# Designing a minibinder for ribosomal protein bL9

The target was large ribosomal subunit protein bL9 from the Terrabacteria group.

Target sequence: MKVILLKDVKKVGKKDEIVDVSDGYATNFLIPRKLAVPYNERTISQLKANQARALAEEKAHKEEALVNKKKLEEKEISFILAIGEKGKAFGAITAKKVEEKIKEEFKINVDRRKFVNFQPLNQLGPTIVEIELFKDVIAKVKVLVKDKE

Starting binder sequence: SEELLNAENVTFSQLGEVMHRVYDRILAEKGEEAALDLVAATFEKFEAAEKKGDEEAKKKYYRLIVSQ

Predicted starting complex, target first:
């Protein structure tokens, strides 16, 4: 009988693949184990609906990332870093501090684990913090580190 | 289990019942690939025997699974 696999089954096929297997194997093992469903008009319609929904959700998440990229790139954010008598910084601006500042000023939750090659900011002046908001969507956030007067 | 070993005729449903138990044990001992390979091969052979009306072969494959 033909079945639609609900997950990868080694030597049988991949998730969402339509495969032909013995009736006994399908009815007495694959289907009861929720590894497959029977291939019919209803289950194919459900599969297509699920795939369309997943694709639409991915597209919506990408569009949201593009909107957030634009917002993040429109304005510079700033930090104050204390500089000692010999011009050495007291501490550094961490990824966590950048994440918190972005949430505060833009109301956008970014994941600091998605910062691209980030080094803690320990020098005055302008820099760019790159954040991967979605696959192939990277925001270049302008950051200014200022001296405490 | 011993009662099933002495069954005169073995059905796909009876094979399925024992296969669920054996699958869980092989999964824990040897991993998913080994467990799924055993299940797929056994059902394929059992179906071929059923198509030929070879009741001795069906019993053979059933006993092999029960002995796992």
């Amino acid at each position: 009988m033909k079945v639609i696999l609900l997950k990868d089954v080694k030597k049988v096929g991949k998730k969402d693949e339509i495969v032909d297997v013995s009736d006994g194997y399908a009815t007495n093992f694959l289907i009861p184990r929720k590894l497959a469903v029977p291939y019919n008009e209803r289950t194919i319609s459900q599969l297509k609906a699920n795939q369309a929904r997943a694709l639409a959700e991915e597209k919506a998440h990408k569009e949201e990332a593009l909107v957030n990229k634009k917002k993040l790139e429109e304005k510079e954010i700033s930090f104050i870093l204390a500089i000692g008598e010999k011009g050495k910084a007291f501490g550094a601006i961490t990824a966590k501090k950048v994440e918190e500042k972005i949430k505060e000023e833009f109301k956008i939750n970014v994941d600091r684990r998605k910062f691209v090659n980030f080094q803690p900011l320990n020098q005055l002046g302008p820099t760019i913090v790159e954040i991967e908001l979605f696959k192939d969507v990277i925001a270049k956030v302008k950051v200014l580190v200022k001296d405490k007067e | 289990s011993e009662e099933l070993l002495n069954a005169e005729n073995v059905t796909f449903s009876q094979l399925g019942e024992v296969m669920h138990r054996v699958y869980d044990r092989i999964l824990a001992e040897k991993g998913e690939e080994a467990a799924l390979d055993l299940v797929a091969a056994t059902f394929e052979k059992f179906e071929a025997a059923e198509k030929k009306g070879d009741e001795e072969a069906k019993k053979k494959y059933y006993r092999l699974i029960v002995s796992q």

All structures and binding outcomes here were predicted computationally, and none was measured.

## Arginine in place of binder Glu33

The bottom line on arginine at position 33 was poorer predicted binding than the starting design, which remained the baseline. Glu33, in the binder's third helix, had packed against target Lys10 and formed a salt bridge with it. Arginine put a positive charge beside that lysine, probably turning attraction into repulsion.

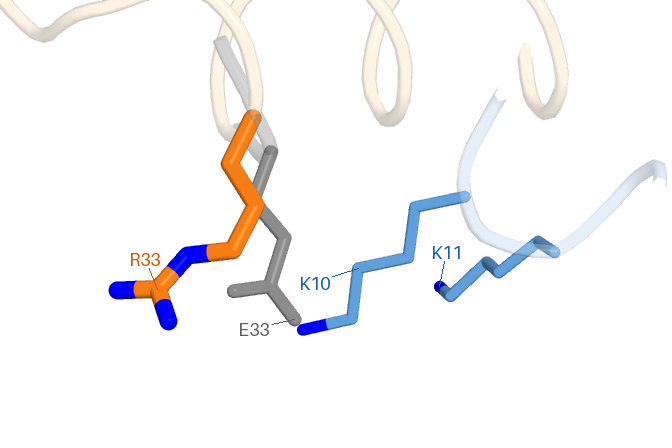
Arginine (orange) in place of Glu33 (gray), with target Lys10 and Lys11 (blue). The close-ups each come from a single predicted structure, whose polar contacts are dashed; the discussion ignores those that don't recur across predictions.

## Arginine in place of Tyr23, glutamate in place of Leu36, tyrosine in place of Val39, methionine in place of Phe43

With these mutations, the target was predicted to be engaged far worse than by the baseline. Tyr23 had rested against target Phe29 and Arg33, and Leu36 against Val9. Val39 and Phe43 had both contacted target Tyr25 and Phe29. Disrupting this largely hydrophobic patch was a plausible cause, but the mutant had no reliable pose, and no single mutation could be blamed.

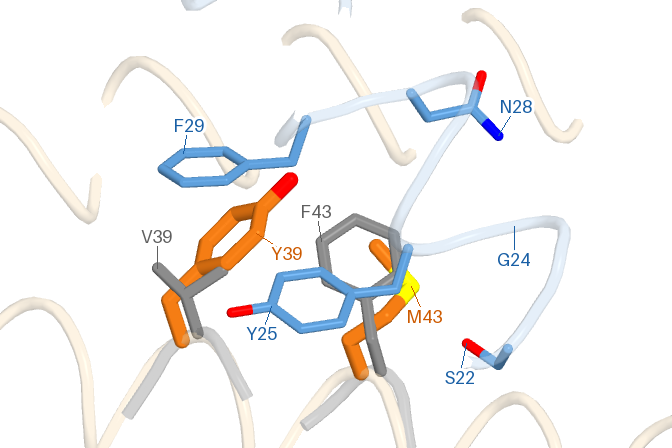
Methionine in place of Phe43 and tyrosine in place of Val39, overlaid on the earlier pose near target Tyr25 and Phe29.

## Methionine in place of Glu47

Following this mutation, predicted binding was greatly reduced. Glu47, in the third helix, had packed against target Ser22 and hydrogen-bonded to it. The binding mode became uncertain, perhaps because methionine was a poor partner for a serine hydroxyl.

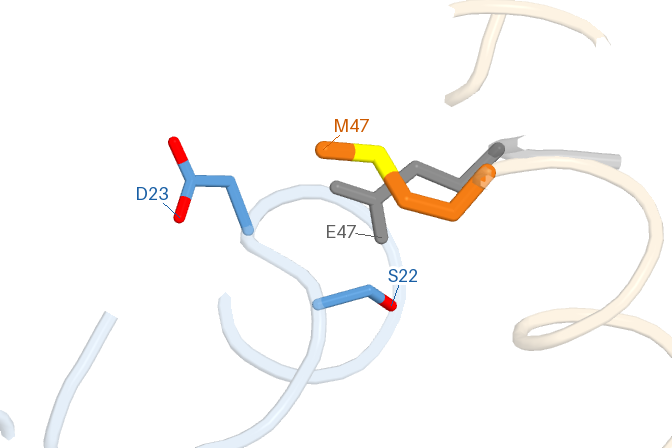
Methionine in place of Glu47, with target Ser22 and Asp23.

## Asparagine in place of Ala40

The bottom line here was poorer predicted binding. The methyl group of Ala40 had lain against target Tyr25. A larger, polar amide may have fitted badly there, although no dependable pose emerged to show it.

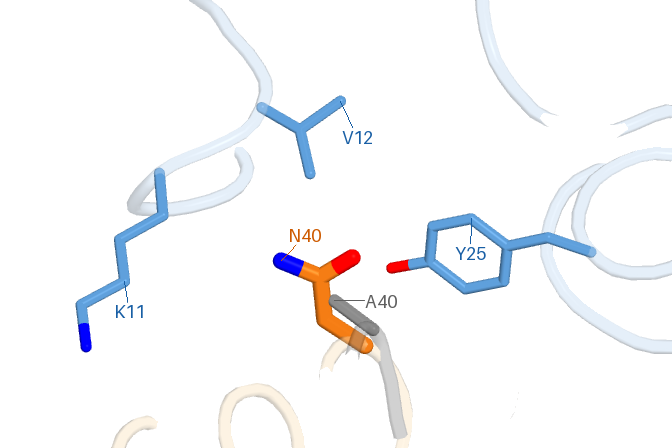
Asparagine in place of Ala40, with target Lys11, Val12 and Tyr25.

## Tryptophan in place of Lys58

With tryptophan here, modelled engagement was worse than for the baseline. Lys58, in the binder's fourth helix, had made no consistent contact with the target, and the mutant could not be placed with confidence. Contacts did not explain the loss.

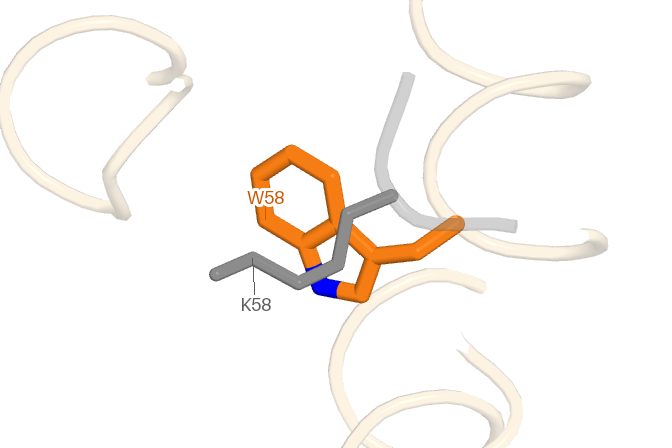
Tryptophan in place of Lys58, with no target residue close enough to draw.

## Arginine in place of Phe12, lysine in place of Ser13, isoleucine in place of Tyr23, aspartate in place of Glu47

Following these mutations, predicted binding fell sharply, leaving no convincing pose. Phe12 had covered target Gly24, while Ser13 only grazed Asn28. Removing the rings at binder positions 12 and 23 may have cost useful packing, but their effects could not be separated from those of the other changes.

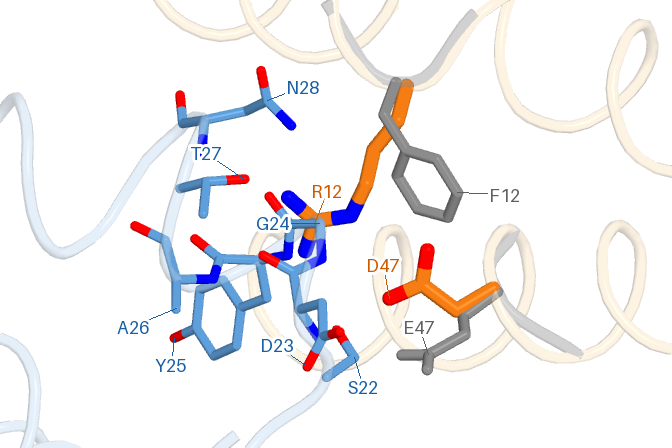
Arginine in place of Phe12 and aspartate in place of Glu47, overlaid on the earlier pose near target Ser22 and Gly24.

## Threonine in place of Gly16, asparagine in place of Asp24, aspartate in place of Glu33, histidine in place of Leu36

The net result was much poorer predicted binding, with no settled pose. Binder Asp24 lost the charge behind its salt bridge to target Arg33, and the acid facing target Lys10 became shorter. Bulk was added near target Asn28 and polarity beside Val9. Any of these could have contributed.

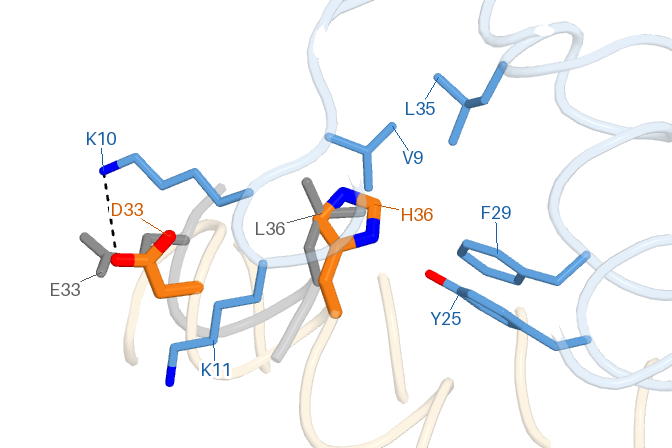
Histidine in place of Leu36 and aspartate in place of Glu33, with target Val9, Lys10 and Leu35.

## Aspartate in place of Glu47

With this mutation alone, the target was predicted to be engaged better, and the mutant became the baseline. The shorter acid still packed against target Ser22 but lost the hydrogen bond, and binder Asp37 stopped packing against target Lys11. These contacts did not account for the gain. The result did show that a favorable mutation could be hidden in an unfavorable combination.

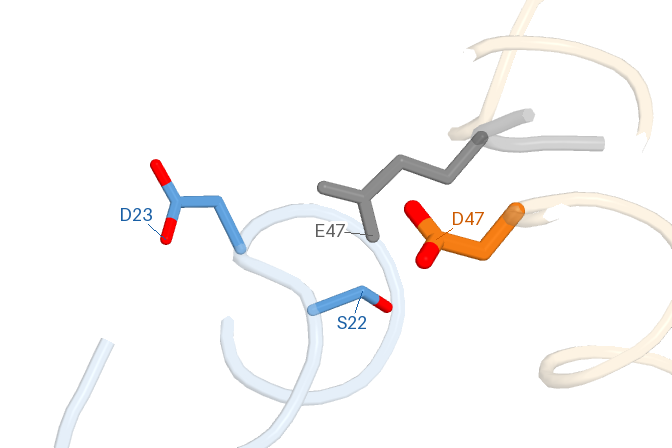
Aspartate in place of Glu47, with target Ser22 and Asp23.

## Tyrosine in place of Phe12, glutamate in place of Ser13, isoleucine in place of Leu36, leucine in place of Glu44

Following these mutations, predicted binding was enhanced, and all were carried into a new baseline. Tyr12 kept the contact with target Gly24 and added Ser22, while Glu13 only brushed Asn28, as serine had. Leu36 had made just glancing contacts in the preceding baseline, whereas Ile36 packed against target Val9 and Leu35. Glu44 had lacked a steady partner, but Leu44 reached target Lys11 and Val12.

Elsewhere, binder Asp47 gained a hydrogen bond to target Ser22, and Glu32 and Asp37 gained packing against target Lys7 and Lys10, respectively. Binder Glu33 lost its hold on Lys10, and Phe43 no longer packed on target Gly24. Broader hydrophobic contact probably helped, although no mutation could be credited individually.

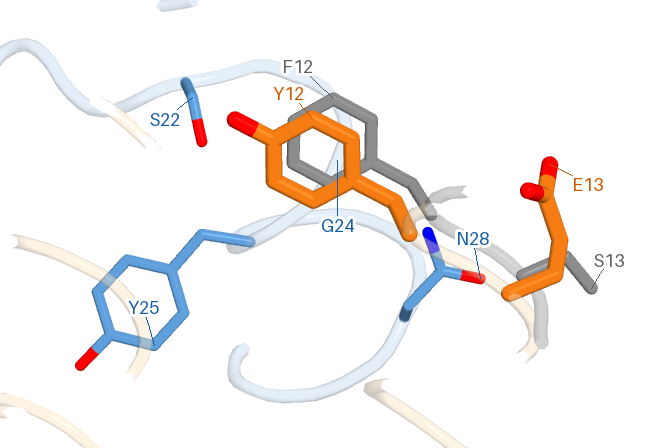
Tyrosine in place of Phe12 and glutamate in place of Ser13, with target Ser22, Gly24 and Asn28.

## Arginine in place of Lys60

On balance, predicted binding was essentially unaffected, and the baseline was kept. This fourth-helix position retained its positive charge, and neither side chain made steady contact with the target.

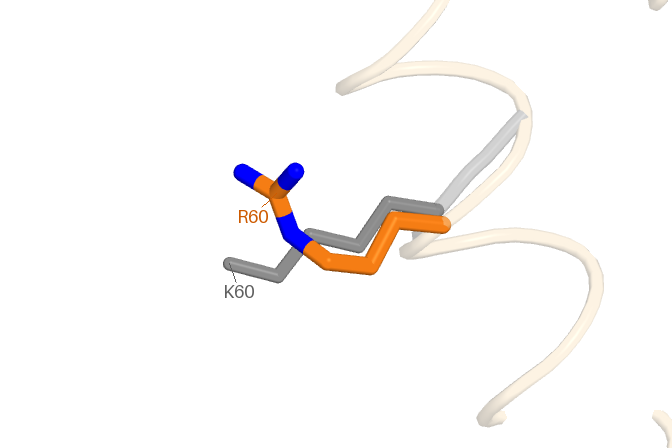
Arginine in place of Lys60, with no target residue within drawing range.

## Glutamine in place of Tyr12, lysine in place of Glu13, alanine in place of Asp24, arginine in place of Leu44

With these mutations, modelled engagement was far worse than for the baseline, and the pose was unreliable. The ring over target Gly24 and the acid paired with target Arg33 were both removed. Arg44 may also have been repelled by target Lys11, though the causes could not be disentangled.

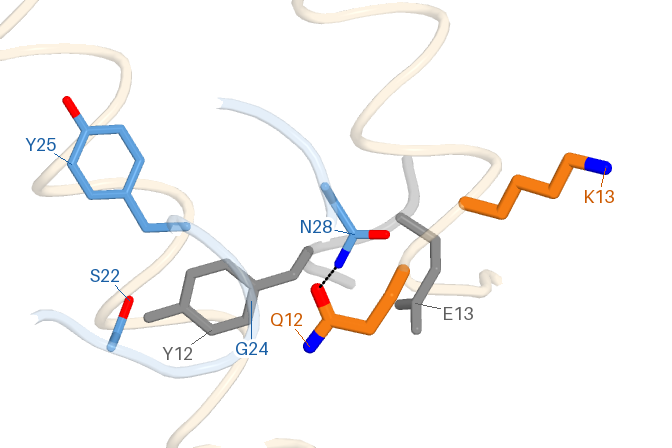
Glutamine in place of Tyr12 and lysine in place of Glu13, with target Ser22, Gly24 and Asn28.

## Tyrosine in place of Asp24

Following this mutation, predicted binding was greatly reduced, with no trustworthy pose. Asp24, in the second helix, had formed a salt bridge with target Arg33, which neutral tyrosine could not replace. The charge probably mattered, consistent with the earlier combinations containing asparagine or alanine here.

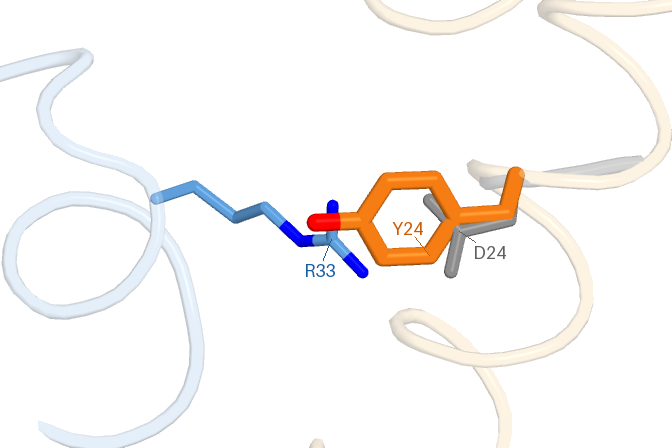
Tyrosine in place of Asp24, overlaid on the earlier pose beside target Arg33.

## Alanine in place of Val39

The bottom line on alanine was improved predicted binding, and this mutant became the baseline. Both side chains packed against target Phe29, so the contacts offered no clear explanation. Alanine suits helices better than β-branched valine does, and its smaller size may have eased the fit against the ring.

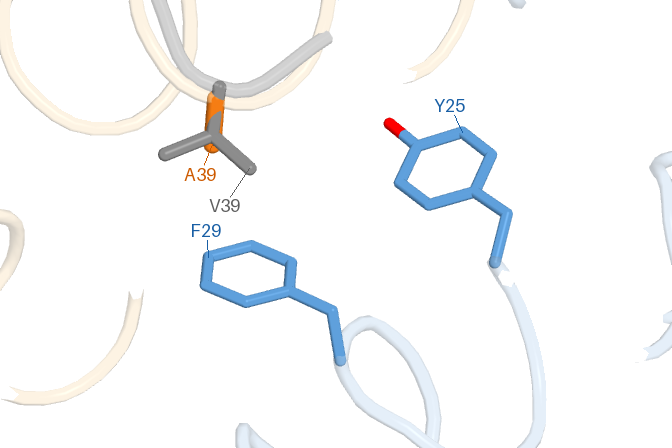
Alanine in place of Val39, with target Tyr25 and Phe29.

## Proline in place of Gly16

With proline here, the target was predicted to be engaged far worse than by the baseline. Gly16 had only skimmed target Asn28, yet the mutant had no dependable pose. Proline lacks a backbone amide hydrogen and may have distorted the second helix, or simply crowded the target.

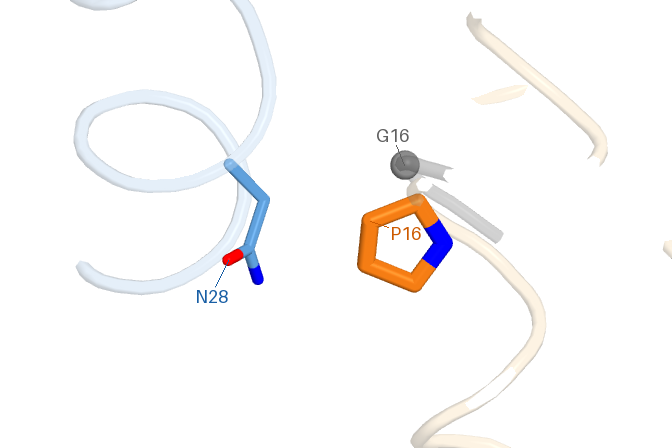
Proline in place of Gly16, with target Asn28.

## Arginine in place of Tyr23

Following this mutation on its own, predicted binding dropped steeply and the pose became uncertain. Tyr23 had packed against target Phe29 and Arg33. Arginine removed that aromatic surface and may have repelled Arg33. Loss of the ring was the feature shared with the earlier mutant containing isoleucine here.

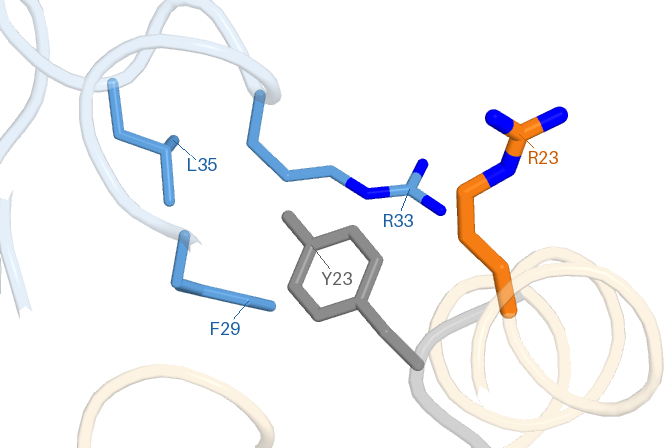
Arginine in place of Tyr23, overlaid on the earlier pose near target Phe29, Arg33 and Leu35.

## Phenylalanine in place of Tyr12, aspartate in place of Gly16, glutamate in place of Ala40, glutamine in place of Asp47

The overall result was much poorer predicted binding, without a credible pose. Phenylalanine restored the original ring facing target Gly24, and glutamine replaced the acid bonded to target Ser22. Gly16 and Ala40 had touched the target only lightly, but there may have been no room for charged replacements. No mutation was isolated as the cause.

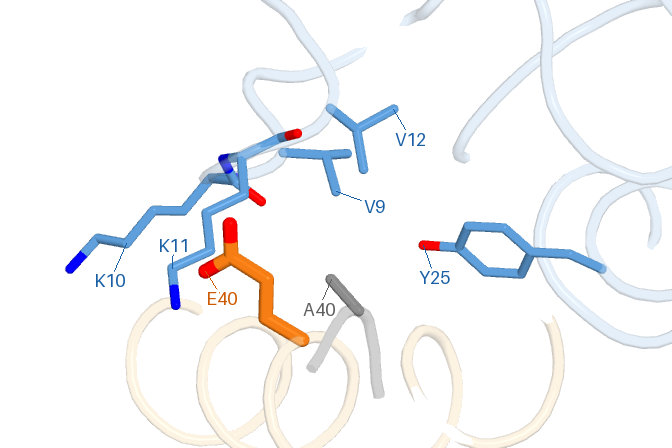
Glutamate in place of Ala40, overlaid on the earlier pose near target Val9, Val12 and Tyr25.

## Serine in place of His20, aspartate in place of Glu32, glutamate in place of Ala40, glutamine in place of Phe43

With these mutations, modelled engagement was far worse than for the baseline. His20 had hydrogen-bonded to target Arg33 and the backbone of Asn28 while packing against Phe29, a role serine was probably too short to fill. The acid paired with target Lys7 was also shortened, and both positions facing target Tyr25 became polar. No reliable pose emerged, and the individual effects remained unresolved.

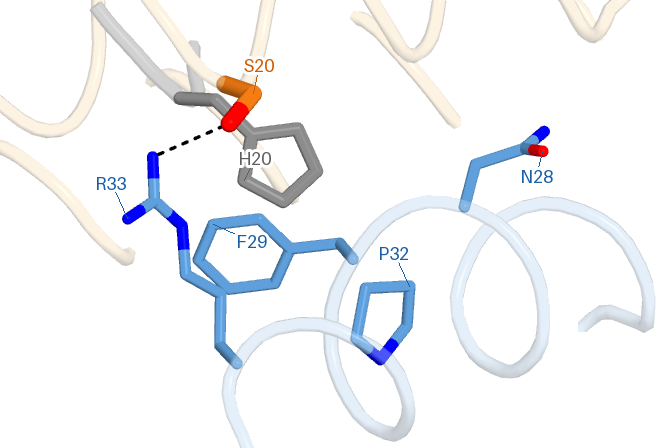
Serine in place of His20, with target Asn28, Phe29 and Arg33.

## Methionine in place of Tyr12, arginine in place of Phe43, valine in place of Leu44, isoleucine in place of Asp47

Following these mutations, predicted binding was greatly reduced, and the pose was doubtful. The rings facing target Gly24, Tyr25 and Phe29 were gone. Valine had less reach toward target Val12, and isoleucine's side chain could not hydrogen-bond to Ser22. These losses may have acted together.

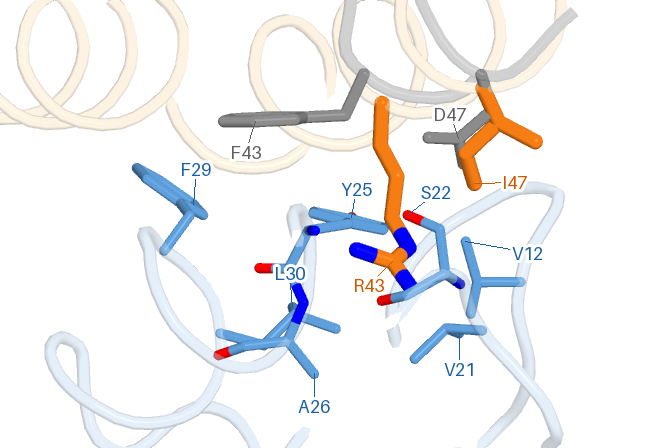
Arginine in place of Phe43 and isoleucine in place of Asp47, overlaid on the earlier pose near target Ser22, Tyr25 and Phe29.

## The resulting design and the target's preferences

The best design carried Tyr12, Glu13, Ile36, Ala39, Leu44 and Asp47. It was predicted to bind far better than the starting design, with a confidently modelled interface.

Final binder sequence: SEELLNAENVTYEQLGEVMHRVYDRILAEKGEEAAIDLAAATFLKFDAAEKKGDEEAKKKYYRLIVSQ

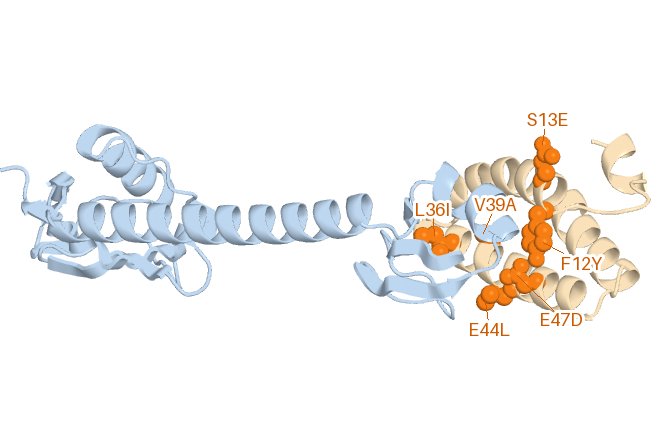
The final complex, with the target in pale blue, the binder in pale orange and mutated side chains as orange spheres.

The predictions favored a largely hydrophobic center on the binder's second and third helices. Met19, His20, Tyr23, Ala39 and Phe43 surrounded target Phe29, with His20 also supplying hydrogen bonds and Phe43 reaching target Tyr25. Small side chains suited binder positions 16, 39 and 40. A ring at position 12 covered target Gly24, while aliphatic residues at 36 and 44 met target Val9, Leu35, Lys11 and Val12.

Around this center, the predictions favored acids: binder Asp24, Glu32 and Asp37 paired with target Arg33, Lys7 and Lys10, respectively, and Asp47 bonded to target Ser22. Support was strongest for Tyr23, Asp24, Ala39, Ala40 and Asp47, whose positions were tested singly. The changes to avoid were positive charges facing target Lys10 or Arg33, loss of the acid at 24 or 47, proline at 16, and a larger polar residue at 40.